# A Helical Minibinder at the Surface of a Spo0A Homolog

The target was a stage 0 sporulation protein A homolog, or possibly one domain of it. Its site combined a helical face bearing hydrophobic side chains with neighboring loops and acidic residues. All structures and binding effects described here were computed, and none was measured.

Target sequence: MYNLLVVDDDVDILNINQIYFSNIGFNVYTSETAKDAMDIVESIVLDCIILDISLPDIDGYKMCNDIKEKVNIPIIFLSNYEHEEEKVRGFLAGGDDYITKPYSLKELELRIYARMRQYKNITSVPNVLKFSALVINVNSRKVTFDGESIDLTTMEFEILLFLAENKEQVFSKIEIYNQVWKMPDIGDQHTVQVHIAQMRKKINSLSREHQYIQTVWGKGYKFVP

Starting binder sequence: MDKKKKILKKLFEKAKREIRQLKEAVEKKKKNGKNYKGIKRELRKVIEKLRLVIELLFFLIRQ

This is the structural model for those sequences.
């Protein structure tokens, strides 16, 4: 049984989500404020968080950062923001998915399952991938180069793992988004580009002689062991 | 089960009342030539909430 937290200052929205997701087998926790939400995060082992950031009285980006410092679980934003810049900001703050209102309960359900599967699959894969000096420990989610730790975000790690498991294969930004986010592309290719740029910078700071993530101009990206 | 349906019915009736009140407020300001954008934003929020209640009700009926 999965533990879901829904954060929204509208009690009616909380009640609607609680009824729906409880009926399909979730333990649903609700919060009207960032403070109460953080208390729940610290006391309950949660599987996913739905965070409505479209209301001016909740600092959703700061809250997302604070949660990600404490736990490694998917966070899905609900927003009235339709602009590309706001979607990019949400992903840079650590958000795993972004849904523009109006939304349906079924759409939200599908995205919750997709993100939880992604997190579960990472922790359930029992292997270590080694490519010369680069070591990817899937179970511990640690990446090292010559024993030195490379600190990746969850989505940076997911992209690296996907490419490394499919070494030498070229994937477009859209293909990477669909495979890593496990949903139809609701944003643009910029999200993938930002994450790859950050990950590449972190890896290249230690791996100066070999480029593990290579751009194939006009086509996408590949992992080269 | 019955408790969940009672909550949904209350939410549905509340949303209907809020929509009626907001529509009347928009019409009043429109007649007086006043700005009603803030009320329209609130009406949109209530309509979105009502769509979720309807979706939830149909989900529960099919069970």
């Amino acid at each position: 049984m999965y533990n879901l937290l829904v954060v929204d200052d509208d009690v009616d929205i909380l009640n609607i989500n609680q009824i729906y997701f409880s009926n399909i087998g979730f333990n649903v926790y609700t919060s009207e404020t960032a403070k109460d939400a953080m208390d729940i995060v610290e006391s309950i082992v949660l599987d996913c968080i739905i965070l409505d950031i479209s209301l001016p009285d909740i600092d959703g980006y700061k809250m997302c950062n604070d949660i990600k410092e404490k736990v490694n679980i998917p966070i899905i934003f609900l927003s009235n923001y339709e602009h590309e810049e706001e979607k990019v900001r949400g992903f840079l703050a650590g958000g795993d998915d972004y849904i523009t209102k109006p939304y349906s309960l079924k759409e939200l359900e599908l995205r919750i399952y997709a993100r939880m599967r992604q997190y579960k699959n990472i922790t359930s894969v029992p292997n270590v991938l080694k490519f010369s000096a680069l070591v990817i420990n899937v179970n511990s989610r640690k990446v090292t180069f010559d024993g030195e730790s490379i600190d990746l975000t969850t989505m940076e790690f997911e992209i690296l793992l996907f490419l490394a498991e499919n070494k030498e294969q070229v994937f477009s930004k859209i293909e990477i988004y669909n495979q890593v986010w496990k949903m139809p592309d609701i944003g643009d290719q910029h999200t993938v580009q930002v994450h790859i740029a950050q990950m590449r910078k972190k890896i290249n700071s230690l791996s100066r002689e070999h480029q593990y993530i290579q751009t194939v101009w006009g086509k996408g990206y590949k992992f080269v062991p | 089960m019955d408790k969940k349906k009672k909550i949904l019915k209350k939410l549905f009736e509340k949303a209907k009342r809020e929509i009626r009140q907001l529509k009347e407020a928009v019409e009043k300001k429109k007649k007086n030539g006043k700005n009603y954008k803030g009320i329209k934003r609130e009406l949109r929020k209530v309509i979105e909430k009502l769509r979720l209640v309807i979706e939830l009700l149909f989900f529960l009926i099919r069970q």

The 63-residue binder met the site with two helices. The first lay against target Asp12 and Ile19, while the second ran from Asp10 and Pro102 toward Tyr20 and Ile24. Each design below was made from, and compared with, the template: the best binder up to that point.

## Val53→Ala and Phe58→Arg

These replacements raised predicted affinity and entered the template. In the second helix, Val53 had rested against target Ile16, which alanine only grazed. Binder Leu11 now reached Ile16, suggesting that the smaller side chain let the helices settle differently. Position 58 had no lasting target contact in either form.

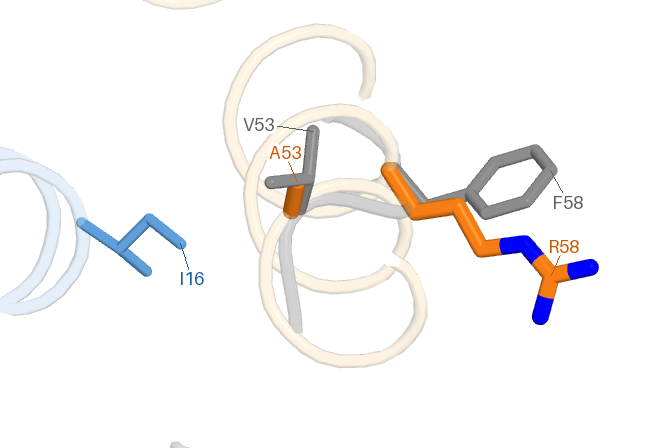
Val53→Ala and Phe58→Arg with target Ile16, showing old side chains in gray, new ones in orange and target residues in blue. Dashes in these pictures mark polar contacts in a single prediction; a bond that most other predictions lack is treated as absent in the text.

## Lys49→Ala and Phe59→Leu

This design scored far below the template, and no reliable bound arrangement emerged. Lys49 had formed salt bridges with target Asp10 and Asp12, while Phe59 had covered target Tyr20, Asn23 and Ile24. Losing either the charge or the broad ring could have been responsible.

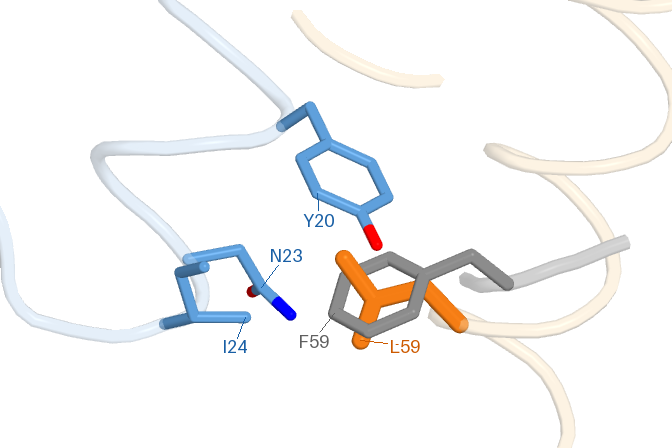
Phe59→Leu with target Tyr20, Asn23 and Ile24.

## Lys4→Gln and Leu56→Ala

The pair was predicted to strengthen binding and was kept. Gln4, in the first helix, preserved lysine's packing against target Ile19 and its hydrogen bond to Asn23. Leu56 had pressed on target Ile16, Ile19 and Tyr20, whereas alanine only skimmed the surface. Binder Leu8, Ala53 and Leu60 gained contacts, so removing bulk may have improved their fit.

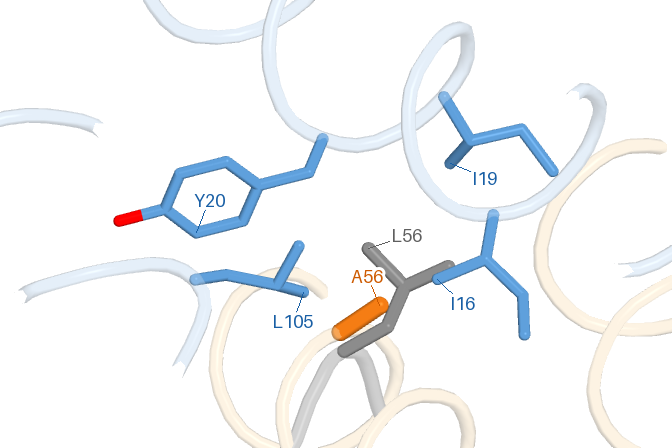
Leu56→Ala with target Ile16, Ile19, Tyr20 and Leu105.

## Glu55→Asp and Leu60→Gln

Predicted affinity was lower, and the template stood. Glu55 had hydrogen-bonded to the backbone of target Leu105 and Lys106, but the shorter aspartate reached only that of Leu105. Polar Gln60 gave up most of leucine's packing against target Ile19 and Asn23. Either loss may have mattered.

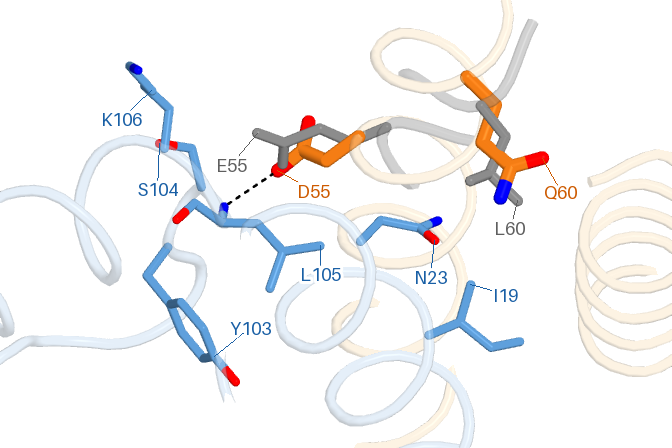
Glu55→Asp and Leu60→Gln with target Ile19, Asn23 and Tyr103 through Lys106.

## Arg44→Met and Glu48→Gln

This design scored about level with the template and was not retained. Neither residue at position 44 engaged the target consistently. Gln48 stayed against target Pro102, exchanging glutamate's contact with Lys101 for a hydrogen bond to the Tyr103 backbone. The negative charge at 48 thus appeared dispensable.

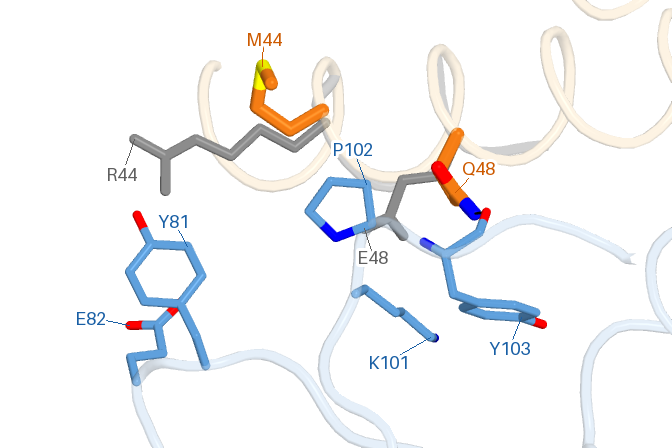
Arg44→Met and Glu48→Gln with target Tyr81, Glu82, Lys101, Pro102 and Tyr103.

## Leu52→Thr and Phe59→Thr

The two threonines were predicted to weaken binding and were dropped. Leu52 had spanned target Ile16, Tyr103, Ser104 and Leu105, of which threonine reached only Leu105. Thr59 kept target Tyr20 and hydrogen-bonded to Asn23 but lost Ile24. New polar contacts apparently could not repay the lost hydrophobic coverage.

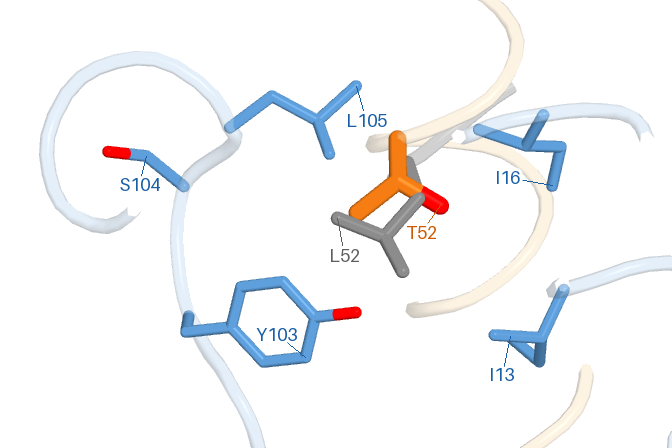
Leu52→Thr with target Ile13, Ile16, Tyr103, Ser104 and Leu105.

## Gln4→Phe and Leu52→Val

Predicted affinity fell far below that of the template, which was retained. Phe4 still lay against target Ile19 but could not hydrogen-bond to Asn23. Val52 held target Ile16 and Leu105 yet fell short of Tyr103 and Ser104, suggesting that reach mattered as well as hydrophobicity. The two effects could not be separated.

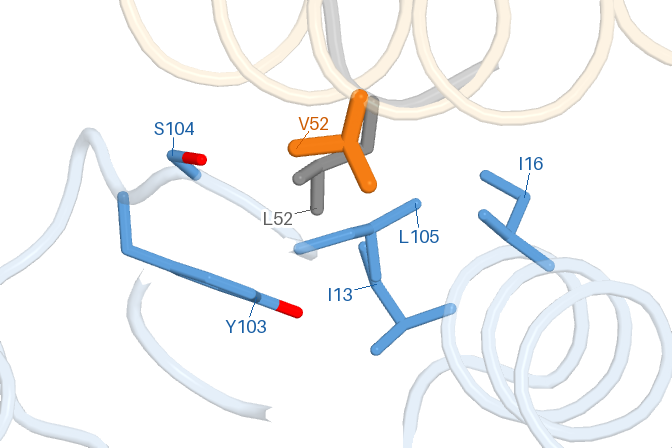
Leu52→Val with target Ile13, Ile16, Tyr103, Ser104 and Leu105.

## Arg41→Trp and Glu55→Lys

This combination scored far below the template, with no dependable model of the complex. Arg41 had made no persistent target contact, which left position 55 the likelier cause. Lysine cannot accept the backbone hydrogen bonds that glutamate had received from target Leu105 and Lys106.

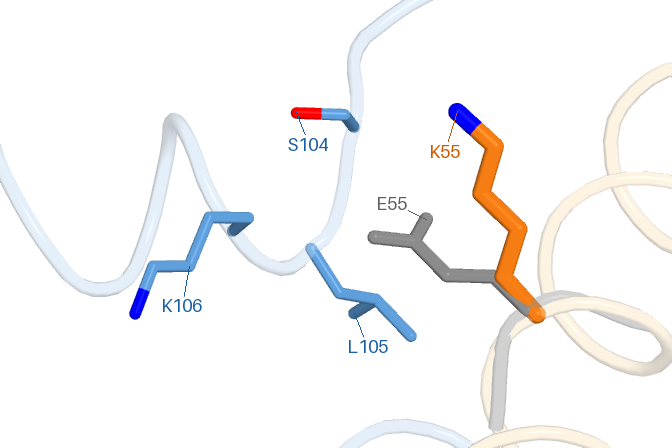
Glu55→Lys with target Ser104, Leu105 and Lys106.

## Ile7→Leu and Glu55→Lys

These replacements were predicted to weaken binding greatly and were discarded. Leu7 kept isoleucine's contact with target Ile19 and added Asn15. Lys55, however, lost both backbone hydrogen bonds and merely brushed target Leu105. Its recurrence beside a different, conservative replacement pointed more firmly to position 55.

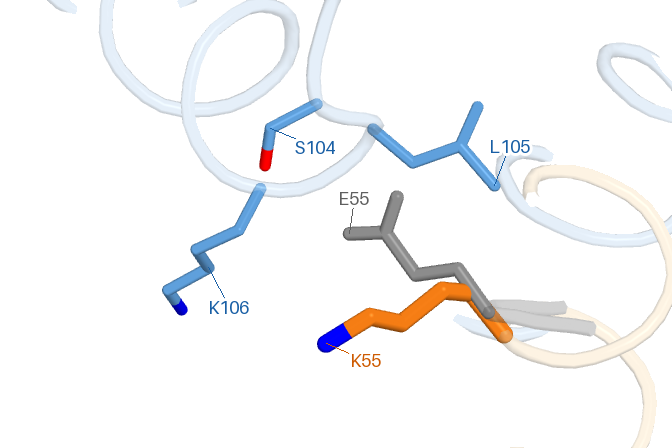
Glu55→Lys with target Ser104, Leu105 and Lys106.

## Leu8→Ala and Glu55→Leu

Predicted affinity was much lower, the binder's placement was uncertain, and neither replacement was kept. Leucine at 55 avoided a positive charge but likewise offered no acceptor to the target backbone. Shortening Leu8, which had leaned on target Ile19, may have added to the loss.

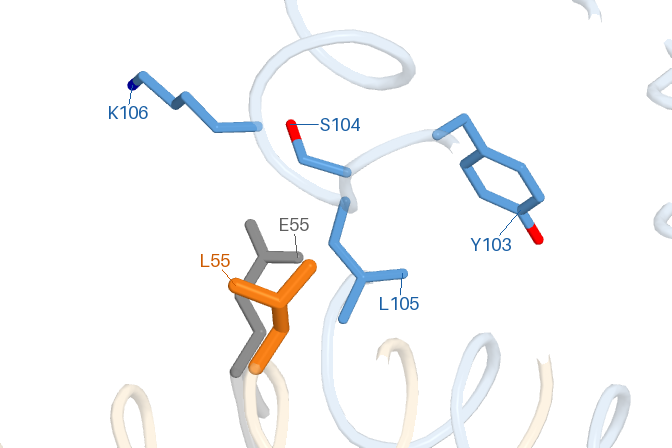
Glu55→Leu, laid onto the template's pose, with target Tyr103 through Lys106.

## Lys14→Arg and Glu48→Leu

This design scored above the template and succeeded it. Arg14 maintained lysine's salt bridge with target Asp12. Leu48 kept the contacts with target Lys101 and Pro102 and extended them to Tyr103. A nonpolar side chain plausibly suited this proline and aromatic patch, although arginine may have contributed too.

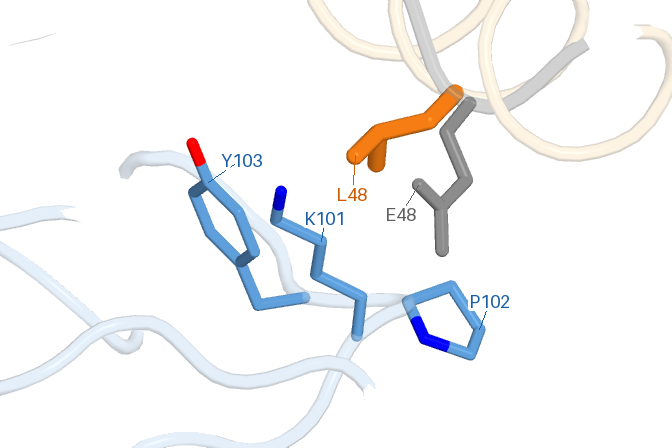
Glu48→Leu with target Lys101, Pro102 and Tyr103.

## Leu22→Asp and Glu27→Ala

Predicted affinity was essentially unchanged, and the template stayed. Both positions lay in the binder's first helix, away from the target before and after replacement.

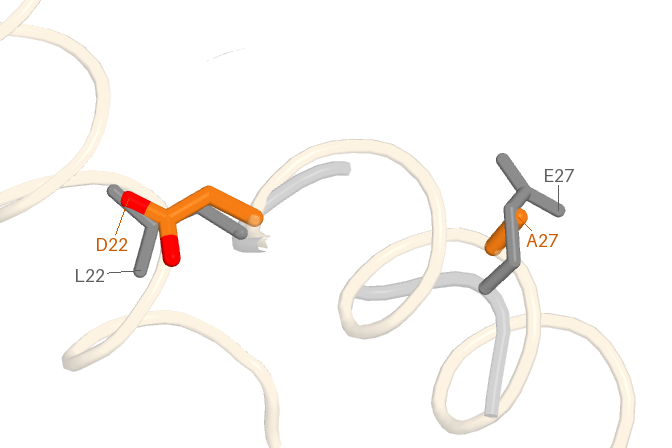
Leu22→Asp and Glu27→Ala, with no target residue near enough to be drawn.

## Lys45→His and Ile47→Gln

Predicted affinity was higher, and both replacements were carried forward. Lys45 had found no stable partner, whereas histidine hydrogen-bonded to target Asp10 and packed against it and Ile13. A ring that also donates hydrogen bonds seemed suited to this mixed surface. Position 47 remained outside the interface, making His45 the more likely source of the gain.

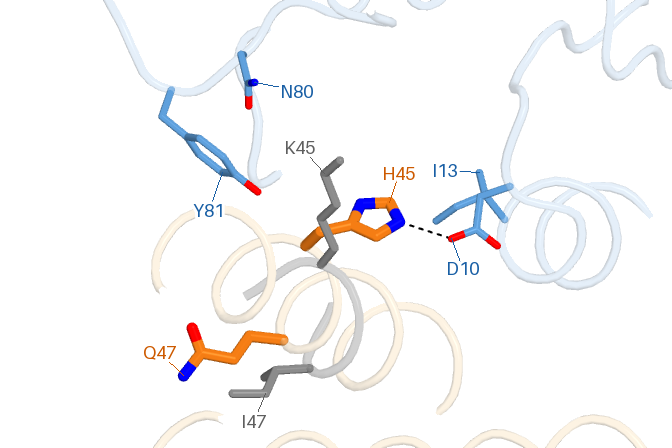
Lys45→His and Ile47→Gln with target Asp10, Ile13, Asn80 and Tyr81.

## Lys31→Gly and Ile39→Ala

The design scored roughly even with the template and was set aside. Neither position, one in each binder helix, held a target contact before or after losing its bulk.

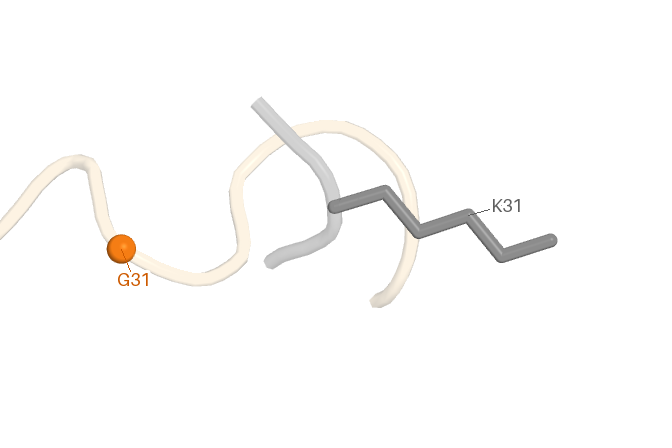
Lys31→Gly, with the old binder laid onto the new pose and no target residue near enough to be drawn.

## Lys49→His and Ala53→Met

A large drop in predicted affinity left the template in place. His49 hydrogen-bonded to target Asp10 but lost lysine's salt bridges to Asp10 and Asp12. Met53 pressed against target Ile16, while binder Leu11 and Leu60 lost contacts. Both the missing charge and renewed crowding at 53 were plausible causes.

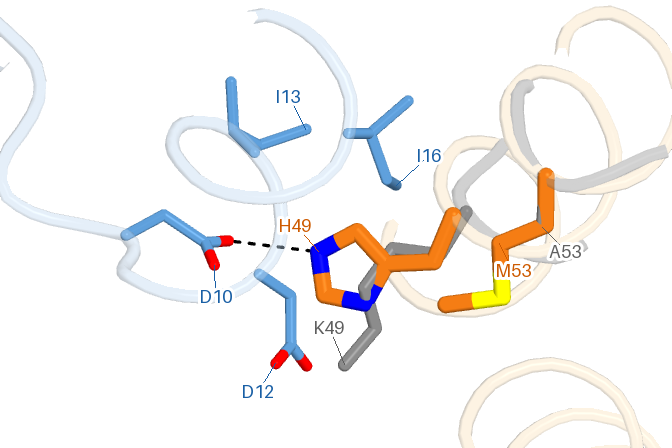
Lys49→His and Ala53→Met, with the old binder laid onto the new pose, beside target Asp10, Asp12, Ile13 and Ile16.

## Arg41→Tyr and Leu52→Phe

The aromatic pair was predicted to weaken binding and was not adopted. Tyr41 came lightly against target Tyr81, where arginine had made no regular contact. Phe52 kept all of leucine's partners and added target Ile13, but binder Leu48 lost target Tyr103. The ring may have crowded its neighbor, though the contacts did not clearly explain the decline.

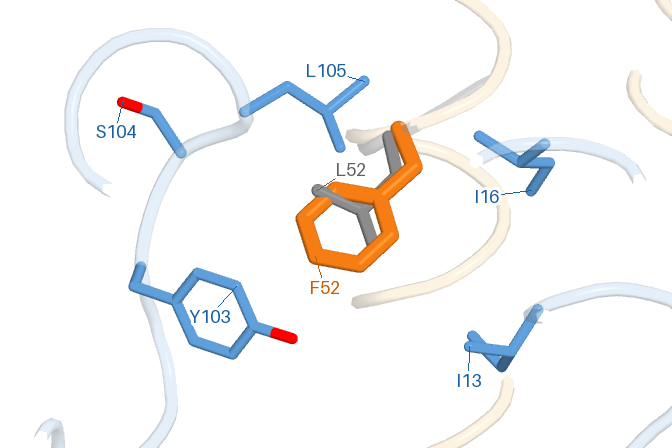
Leu52→Phe with target Ile13, Ile16, Tyr103, Ser104 and Leu105.

## The final design and the target's preferences

The best design was the template formed by Lys45→His and Ile47→Gln, which also carried Gln4, Arg14, Leu48, Ala53, Ala56 and Arg58. Its interface was confidently modelled, and its predicted affinity was far higher than that of the starting binder.

Final binder sequence: MDKQKKILKKLFERAKREIRQLKEAVEKKKKNGKNYKGIKRELRHVQLKLRLAIEALRFLIRQ

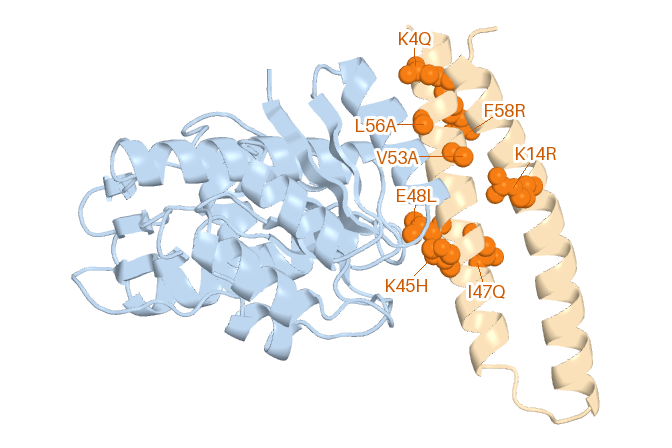
The final complex, with the target in pale blue, the binder in pale orange and side chains that differ from the start as orange spheres.

Because replacements came in pairs, preferences at single positions remained inferences. The predictions favored a hydrophobic core of binder Leu48 and Leu52 against the target's Pro102 loop, with Phe59 over Tyr20 and Ile24. Binder Ile7, Leu8, Leu11 and Leu60 covered the target's Ile16 and Ile19 face, and small alanines at 53 and 56 appeared to leave room for that fit.

Around this core, the predictions favored precisely placed polar groups: Glu55 accepting hydrogen bonds from the target backbone, Lys49 and Arg14 pairing with target aspartates, His45 meeting target Asp10, and Gln4 meeting target Asn23. They argued against shortening Glu55 or removing its carboxylate, giving up the charge at 49, making 52 smaller or larger than leucine, and shrinking Phe59.